# Mutating an antibody Fv against an IclR-like helix-turn-helix protein

The target was an IclR-like helix-turn-helix domain-containing protein from Xanthomonadales, possibly one domain of it: MSSEKYINAAQQRALRTLLILADHDLDGLTPGEIARLLATLPSNTTRDLANLRLAGLAEMLANGRWRITPRVAELAQTLQQNLDKARRRLEEIQRRYSRDHKE

The starting binder was an antibody Fv: VH: QVQLVQSGAEVKKPGSSVKVSCKASGYRFFIYNIHWVRQAPGQGLEWMGIIYLIAEKEYYNQRFKGRVTITADESTSTAYMELSSLRSEDTAVYYCARDGSYGYYIAYWGQGTLVTVSS VL: DIVMTQTPLSLSVTPGQPASISCRSSQSLLDSDGDILLHWYLQKPGQSPQLLIYKVSNRASGVPDRFSGSGSGTDFTLKISRVEAEDVGVYYCMQSLELPVTFGQGTKLEIK

Predicted complex (target, then binder):
Amino acid sequence: MSSEKYINAAQQRALRTLLILADHDLDGLTPGEIARLLATLPSNTTRDLANLRLAGLAEMLANGRWRITPRVAELAQTLQQNLDKARRRLEEIQRRYSRDHKE
Amino acid sequence: QVQLVQSGAEVKKPGSSVKVSCKASGYRFFIYNIHWVRQAPGQGLEWMGIIYLIAEKEYYNQRFKGRVTITADESTSTAYMELSSLRSEDTAVYYCARDGSYGYYIAYWGQGTLVTVSS
Amino acid sequence: DIVMTQTPLSLSVTPGQPASISCRSSQSLLDSDGDILLHWYLQKPGQSPQLLIYKVSNRASGVPDRFSGSGSGTDFTLKISRVEAEDVGVYYCMQSLELPVTFGQGTKLEIK
Repeated sequence: MSSEKYINAAQQRALRTLLILADHDLDGLTPGEIARLLATLPSNTTRDLANLRLAGLAEMLANGRWRITPRVAELAQTLQQNLDKARRRLEEIQRRYSRDHKE
Repeated sequence: QVQLVQSGAEVKKPGSSVKVSCKASGYRFFIYNIHWVRQAPGQGLEWMGIIYLIAEKEYYNQRFKGRVTITADESTSTAYMELSSLRSEDTAVYYCARDGSYGYYIAYWGQGTLVTVSS
Repeated sequence: DIVMTQTPLSLSVTPGQPASISCRSSQSLLDSDGDILLHWYLQKPGQSPQLLIYKVSNRASGVPDRFSGSGSGTDFTLKISRVEAEDVGVYYCMQSLELPVTFGQGTKLEIK
């Protein structure tokens, strides 16, 4: 498939870096390990990690390895809260129609 | 608990194509890279190519000169290798294999698929 | 392509005795991070290859202490301190520094 006009290669690479970090343990990965997994240059990975750090999504450990930040967990918690809210709203709607039907 | 399960043995005629499947489980499929390696009867291991799933890149051993196509379907967690213009020399066991977590070496292997090419 | 050369190609060993397999690469296997990307695999009869040693000297999970790897530059060695019946099969060295990935020819280990 040809690339869409709105696809930016560097943005895609940075997002894929985030997905790799999210799938690995909290001991983290080196830029070299990430670059190897993405078949890209270490300099690209360093640039991507810098941008993920500025977005609050990745952090560098004292030993130079990189991992995801707690912000990723916070995003998941927000989604779960919104799903719970939608479920409760659906249950309220269902009770209204079930009560009218059973009567 | 990483598991790679390949499609069954095939018998093919020269000039045809074969497509071997490799269904992965026990890990997040799109994160890790899949290699294809073959082994002719009584011979050593020959690397055919790799697909970098998350990077959407494929690299092939030039010895196959465009006869190999490696693809994947994330929705079914299945990788495929297609070898075209089959010759009797292509009779081999074909393996899919996954990288280790850091991409340094091949860590997990499928059970192999025997492809026999005979007239 | 990086050529990997194993010696010997066949080895017959009395149980309990040591065995040694050599692998030579056509060029250095040192990557930019300082890792040496030379690995060893065992293929037991009728089975898929399995990783034994990665990055020269690191034993894979579940691999007994009797297996050890060493080497530097272009010369690498796999040693088995005391060969057991379960060690029979074909041993391959493999480099992952460059694509295409290349393997040695294999060393068939048999019990006398």

Binder residues carry the prefix H: for the heavy chain or L: for the light chain, and unprefixed residues belong to the target. Numbering runs sequentially along each chain. All structures and binding changes were computed from predicted interfaces, and none was measured.

## The site

The site combined hydrophobic and charged helical surfaces with neighbouring loops. In CDR-H1, H:Phe30 and H:Ile31 lay against Leu19, while H:Arg28 and H:Tyr32 made polar contacts with Asp23. In CDR-H2, H:Ile54 nestled among Arg16, Leu19, Ile20 and Leu38, H:Glu56 paired with Arg16, and H:Tyr52 and H:Lys57 met Ala39. CDR-H3 covered His24, Leu29, Glu33 and Arg36, and L:Asp31 formed a salt bridge with Arg36.

Each candidate was built on the baseline, the best design at that point, and compared with it.

## H:Y52F/H:G103A

With H:Y52F/H:G103A, the modelled interface deteriorated. The mutations removed a hydroxyl from H:Tyr52, which had rested on Ala39, and added a methyl to H:Gly103, which had grazed Arg36 and Leu37. The candidate could not be placed reliably on the target, so neither the cause nor the responsible mutation was clear.

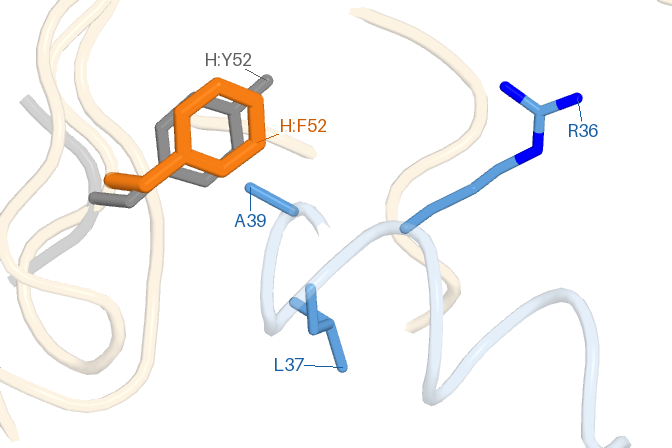
H:Y52F is shown near Arg36, Leu37 and Ala39, with the old side chain gray, the new one orange and target residues blue. Each close-up shows one of several predicted models, with close polar atoms joined by dashes; the discussion ignores those that don't recur across predictions.

## H:L53I

H:L53I improved the modelled interface and entered the baseline. Neither leucine nor isoleucine at this CDR-H2 position touched the target consistently, so contacts did not explain the gain. Isoleucine branches closer to the backbone and may have influenced the loop's shape.

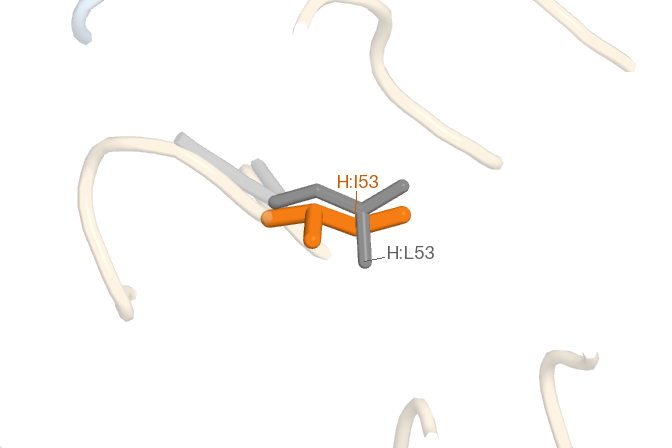
H:L53I is shown with no target residue close enough to draw.

## H:E58I

Replacing a CDR-H2 acid with a hydrophobic residue, H:E58I, improved the modelled interface and was carried forward. Neither side chain held a lasting target contact, and H:Ala55 lost a backbone hydrogen bond to Arg16. The contacts offered no reason for the benefit.

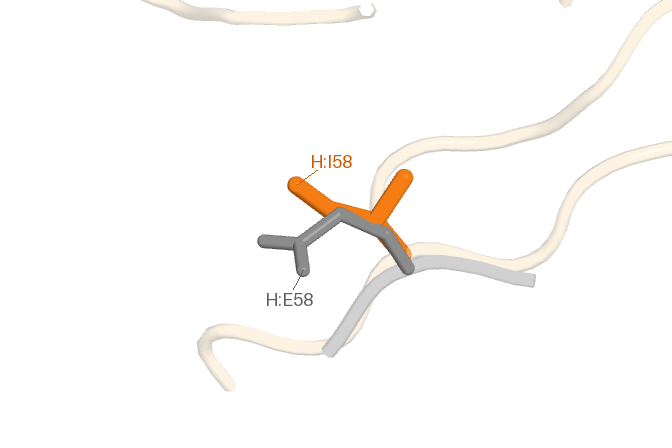
H:E58I appears without any target residue in drawing range.

## H:I31T/H:I54V

The modelled interface deteriorated under H:I31T/H:I54V. H:Thr31 gained a hydrogen bond to Asp23 but gave up isoleucine's contact with Leu19. H:Val54 kept its hold on Arg16 while exchanging Leu19 for Ile20 and Leu38. Nearby, H:Ala55 and H:Glu56 gained contacts with Arg16, but H:Tyr32 lost its hydrogen bond to Asp23. Reduced hydrophobic cover over Leu19 may have outweighed the gains, though the two mutations could not be judged separately.

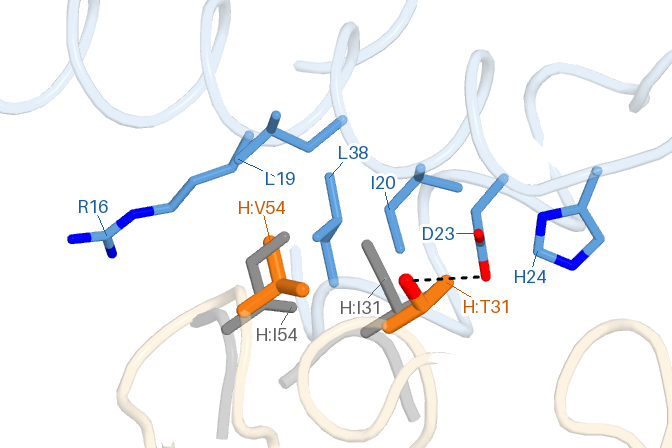
H:I31T/H:I54V is shown with Arg16, Leu19, Ile20, Asp23, His24 and Leu38.

## H:R28T/L:D35N

H:R28T/L:D35N produced an improved modelled interface, and both mutations joined the baseline. H:Arg28 had leaned on Asp23 and formed a salt bridge with it, whereas H:Thr28 made a hydrogen bond. Position L:35, in CDR-L1, had no stable target contact before or after.

A short side chain may have been less costly to hold in place, or removing the light-chain charge may have helped indirectly. Either way, this salt bridge was dispensable in the paired change.

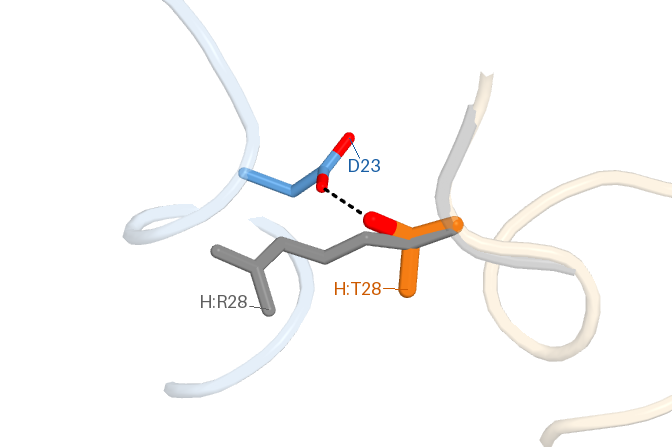
H:R28T is shown beside Asp23.

## H:S101K

H:S101K left the modelled interface essentially unchanged, and the baseline stayed. In CDR-H3, lysine preserved serine's backbone hydrogen bond to His24, lay against that residue and added a salt bridge to Asp25. The cost of stripping water from the charges may have offset their attraction.

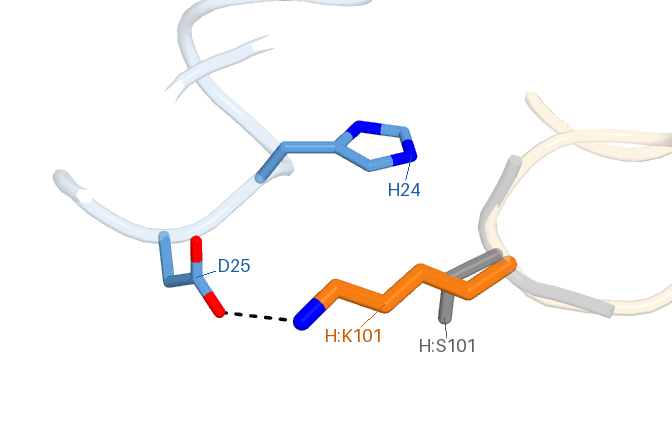
H:S101K is shown with His24 and Asp25.

## H:K57T/L:D33Y

After H:K57T/L:D33Y, the modelled interface deteriorated sharply. The shorter H:Thr57 lost lysine's hydrogen bond to the Ala39 backbone, and H:Tyr52 came away from Leu37. L:Asp33 had only skimmed Thr30 and Gly32, while L:Tyr33 settled against Gly32 and Pro42. The loss of CDR-H2 contacts was a plausible cause, but the bulky tyrosine could also have contributed.

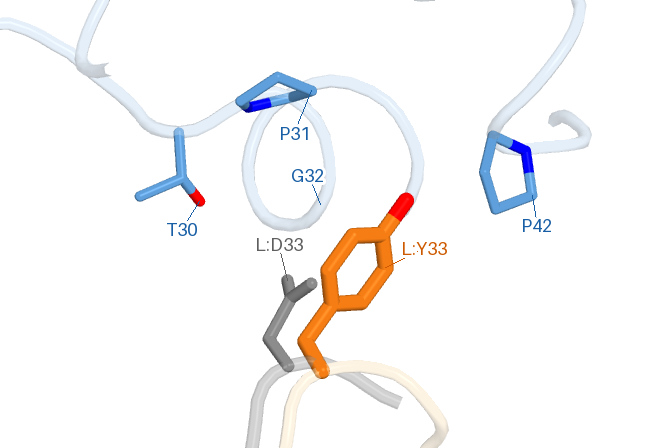
L:D33Y is shown with Thr30, Pro31, Gly32 and Pro42.

## H:K57V/H:G103D

H:K57V/H:G103D caused a large deterioration of the modelled interface. In the baseline, H:Lys57 had bonded to the Ala39 backbone, and H:Gly103 had made a backbone hydrogen bond to Arg36. No dependable pose emerged for the candidate. Valine cannot offer lysine's side-chain hydrogen bond, and aspartate needs more room than glycine, but both explanations remained conjecture.

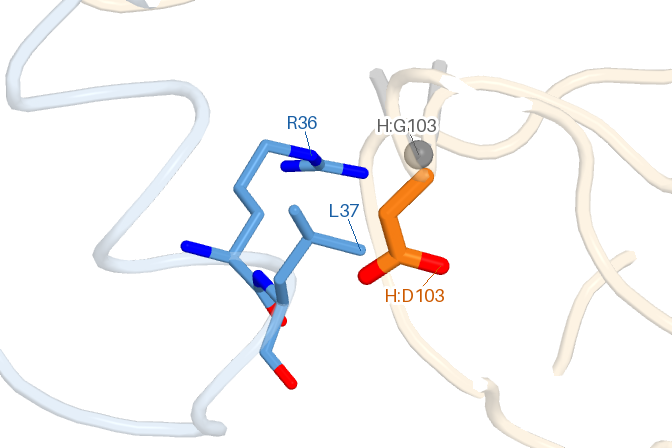
H:G103D is shown near Arg36 and Leu37.

## H:T28H/H:S101F

The candidate carrying H:T28H/H:S101F saw its modelled interface deteriorate. H:His28 retained a hydrogen bond to Asp23. H:Phe101 kept the backbone bond to His24 and pressed against His24 and Asp25, while H:Ile54 regained Leu19. These added contacts did not account for the decline, although a nonpolar ring may have been a poor neighbour for charged Asp25.

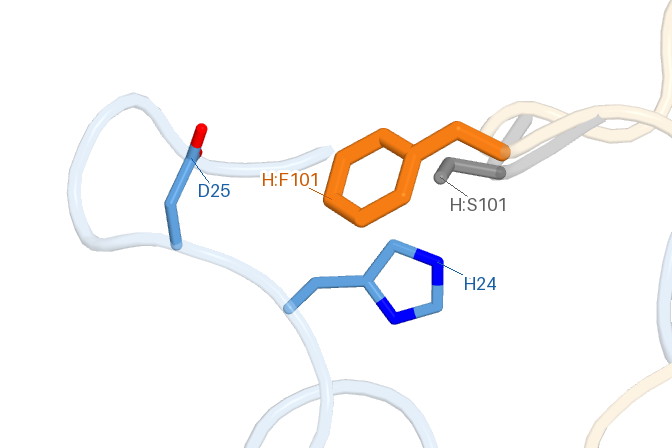
H:S101F is shown with His24 and Asp25.

## H:I31Y/H:A55W

Introducing two aromatics through H:I31Y/H:A55W made the modelled interface deteriorate severely. H:Ile31 had fitted against Leu19, Ile20 and Asp23, and H:Ala55 against Leu38. The larger rings may have overfilled these spaces, but the candidate's placement was too uncertain to confirm it.

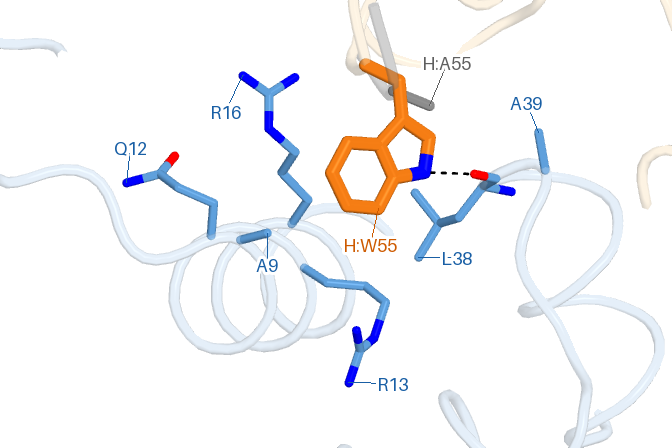
H:A55W is shown with Ala9, Gln12, Arg13, Arg16, Leu38 and Ala39.

## H:D99I/H:S101K

With H:D99I/H:S101K, the modelled interface improved, giving a new baseline. H:Asp99 had lacked a consistent target contact, and H:Ile99 only brushed Leu37. H:Lys101 again engaged His24 and bridged to Asp25, while H:Asn33 lost a hydrogen bond to the Leu37 backbone.

Because H:S101K alone had been neutral on the same baseline, H:D99I appeared to make the difference, by itself or together with the lysine. Its faint contact was little explanation, so removing a charge at the base of CDR-H3 may have mattered more.

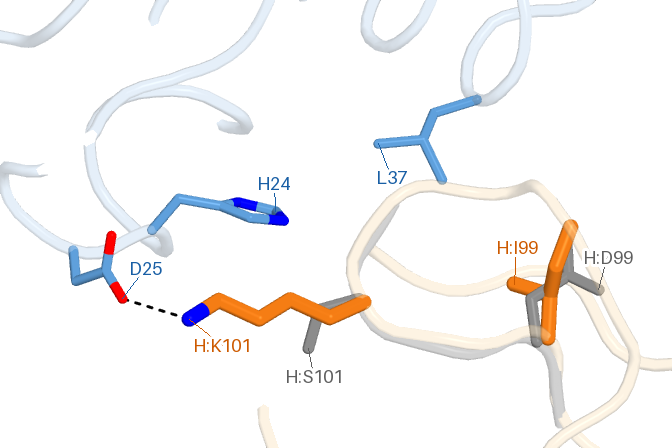
H:D99I/H:S101K is shown with His24, Asp25 and Leu37.

## H:Y52R

H:Y52R led the modelled interface to deteriorate. Tyrosine had covered both Leu37 and Ala39, but arginine kept only Ala39, and new packing of H:Glu56 against Arg16 did not compensate. An aromatic ring probably suited this nonpolar patch better than a flexible, charged side chain.

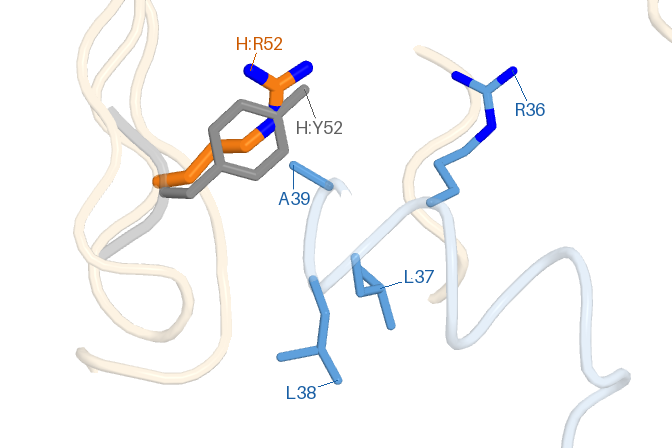
H:Y52R is shown with Arg36, Leu37, Leu38 and Ala39.

## H:G103R

The single mutation H:G103R brought a steep deterioration in the modelled interface. Arginine lay against Leu37, where glycine had made only glancing contact with Arg36 and Leu37. Elsewhere, H:Tyr32 parted from His24, H:Lys101 lost its backbone bond to His24, and H:Tyr102 left Glu33. Accommodating the long side chain apparently disturbed the surrounding interface.

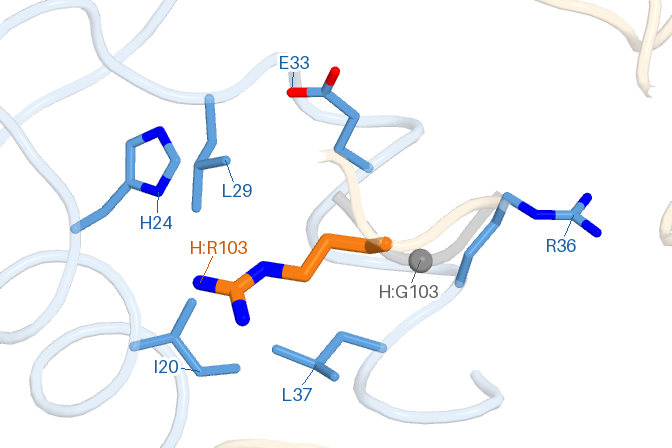
H:G103R is shown among Ile20, His24, Leu29, Glu33, Arg36 and Leu37.

## H:G103S/L:L37Y

For H:G103S/L:L37Y, the modelled interface deteriorated. Both original residues had been at the edge of contact. H:Ser103 now made a backbone hydrogen bond to Arg36 and touched Leu37, while L:Tyr37 in CDR-L1 lay along Arg36 and hydrogen-bonded to it. The richer contacts did not explain the result, though the loop may have depended on glycine's small size or backbone freedom.

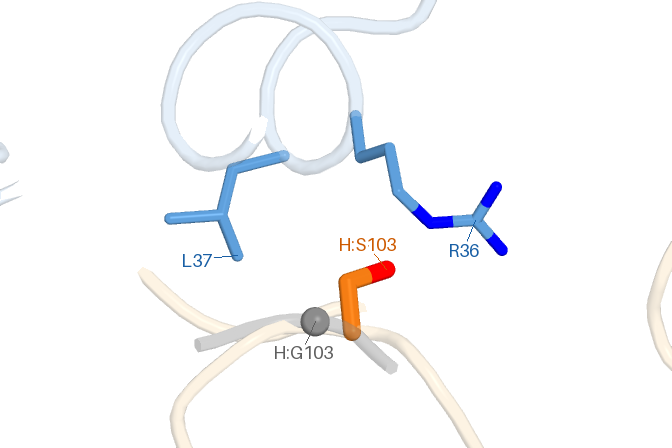
H:G103S is shown beside Arg36 and Leu37.

## H:G100D/H:G103E

When H:G100D/H:G103E put two acids into CDR-H3, the modelled interface deteriorated greatly. H:Asp100 lost glycine's light touch on Leu37. H:Glu103 sat close to the similarly charged Glu33, and H:Tyr104 lost both its hydrogen bond and its packing with that residue. Repulsion probably added to the cost of replacing the glycines.

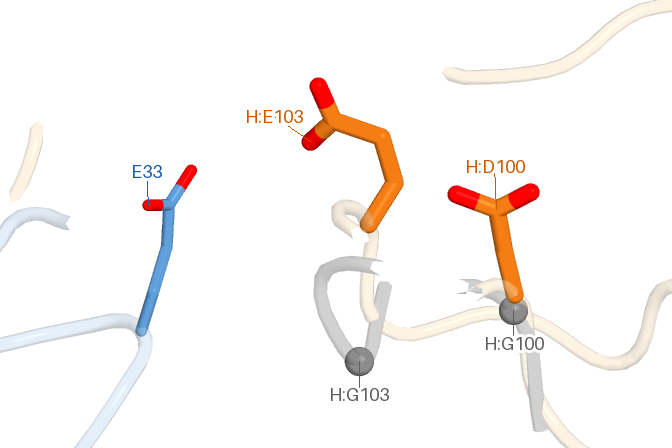
H:G100D/H:G103E is shown near Glu33, with the old binder laid onto the new pose.

## H:Y32R

A deterioration of the modelled interface followed H:Y32R. Tyrosine had hydrogen-bonded to Asp23 while resting against His24, whereas arginine offered only a salt bridge to Asp23. The position seemed better served by a ring with a polar tip than by a complementary charge.

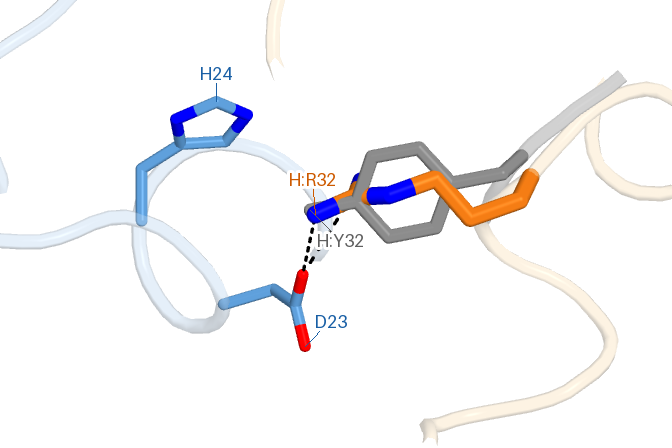
H:Y32R is shown with Asp23 and His24.

## H:I99T

Under H:I99T, the modelled interface held about level, and isoleucine stayed in the baseline. Threonine gave up the marginal contact with Leu37 at no evident cost. This supported the inference that losing aspartate had mattered more than gaining isoleucine.

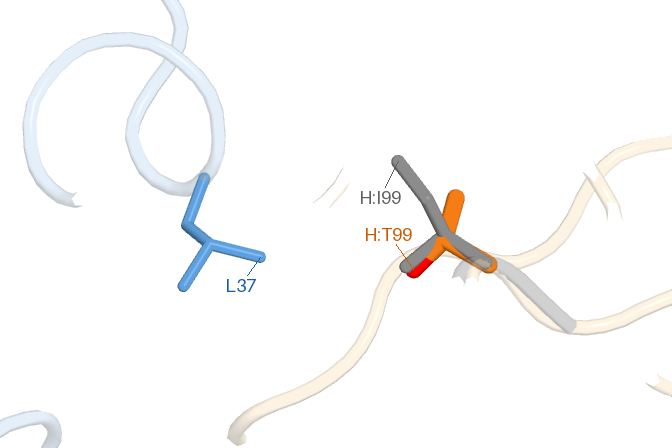
H:I99T is shown near Leu37.

## The resulting design

The best design carried H:R28T/H:L53I/H:E58I/H:D99I/H:S101K/L:D35N: VH: QVQLVQSGAEVKKPGSSVKVSCKASGYTFFIYNIHWVRQAPGQGLEWMGIIYIIAEKIYYNQRFKGRVTITADESTSTAYMELSSLRSEDTAVYYCARIGKYGYYIAYWGQGTLVTVSS VL: DIVMTQTPLSLSVTPGQPASISCRSSQSLLDSDGNILLHWYLQKPGQSPQLLIYKVSNRASGVPDRFSGSGSGTDFTLKISRVEAEDVGVYYCMQSLELPVTFGQGTKLEIK

Its modelled interface was greatly improved over the starting one and was predicted with confidence.

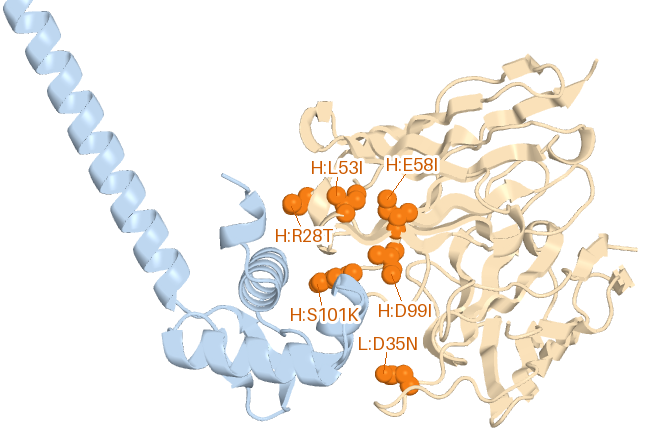
The whole final complex is shown with the target pale blue, the binder pale orange and the side chains that differ from the start as orange spheres.

## What this target wants from a binder

The predictions favored a close hydrophobic fit over Leu19, Ile20 and Leu38, supplied by H:Phe30, H:Ile31, H:Ile54 and the small H:Ala55. Paired mutations that shrank or enlarged residues in this group both fared worse. Tyrosine was preferred to arginine at H:32, facing Asp23 and His24, and at H:52, facing Leu37 and Ala39.

Around this patch, the favored design placed the short, polar H:Thr28 at Asp23 and the long donor H:Lys57 at the Ala39 backbone. Both candidates replacing that lysine did far worse, although each had a second mutation. H:Lys101 met His24 and Asp25 but brought no clear gain alone. The acids H:Glu56 and L:Asp31 paired with Arg16 and Arg36, and H:Tyr102 and H:Tyr104 covered Leu29, Glu33 and Arg36, though these four positions were never varied.

The predictions also favored keeping H:Gly103. Every candidate replacing it fell behind, most severely with a charged residue, although only arginine was tried alone. Away from the main contacts, they favored isoleucine at H:53 and H:58 and an uncharged isoleucine or threonine at H:99. Predicted binding benefited more from these supporting positions than from adding bulk or salt bridges at the contact surface.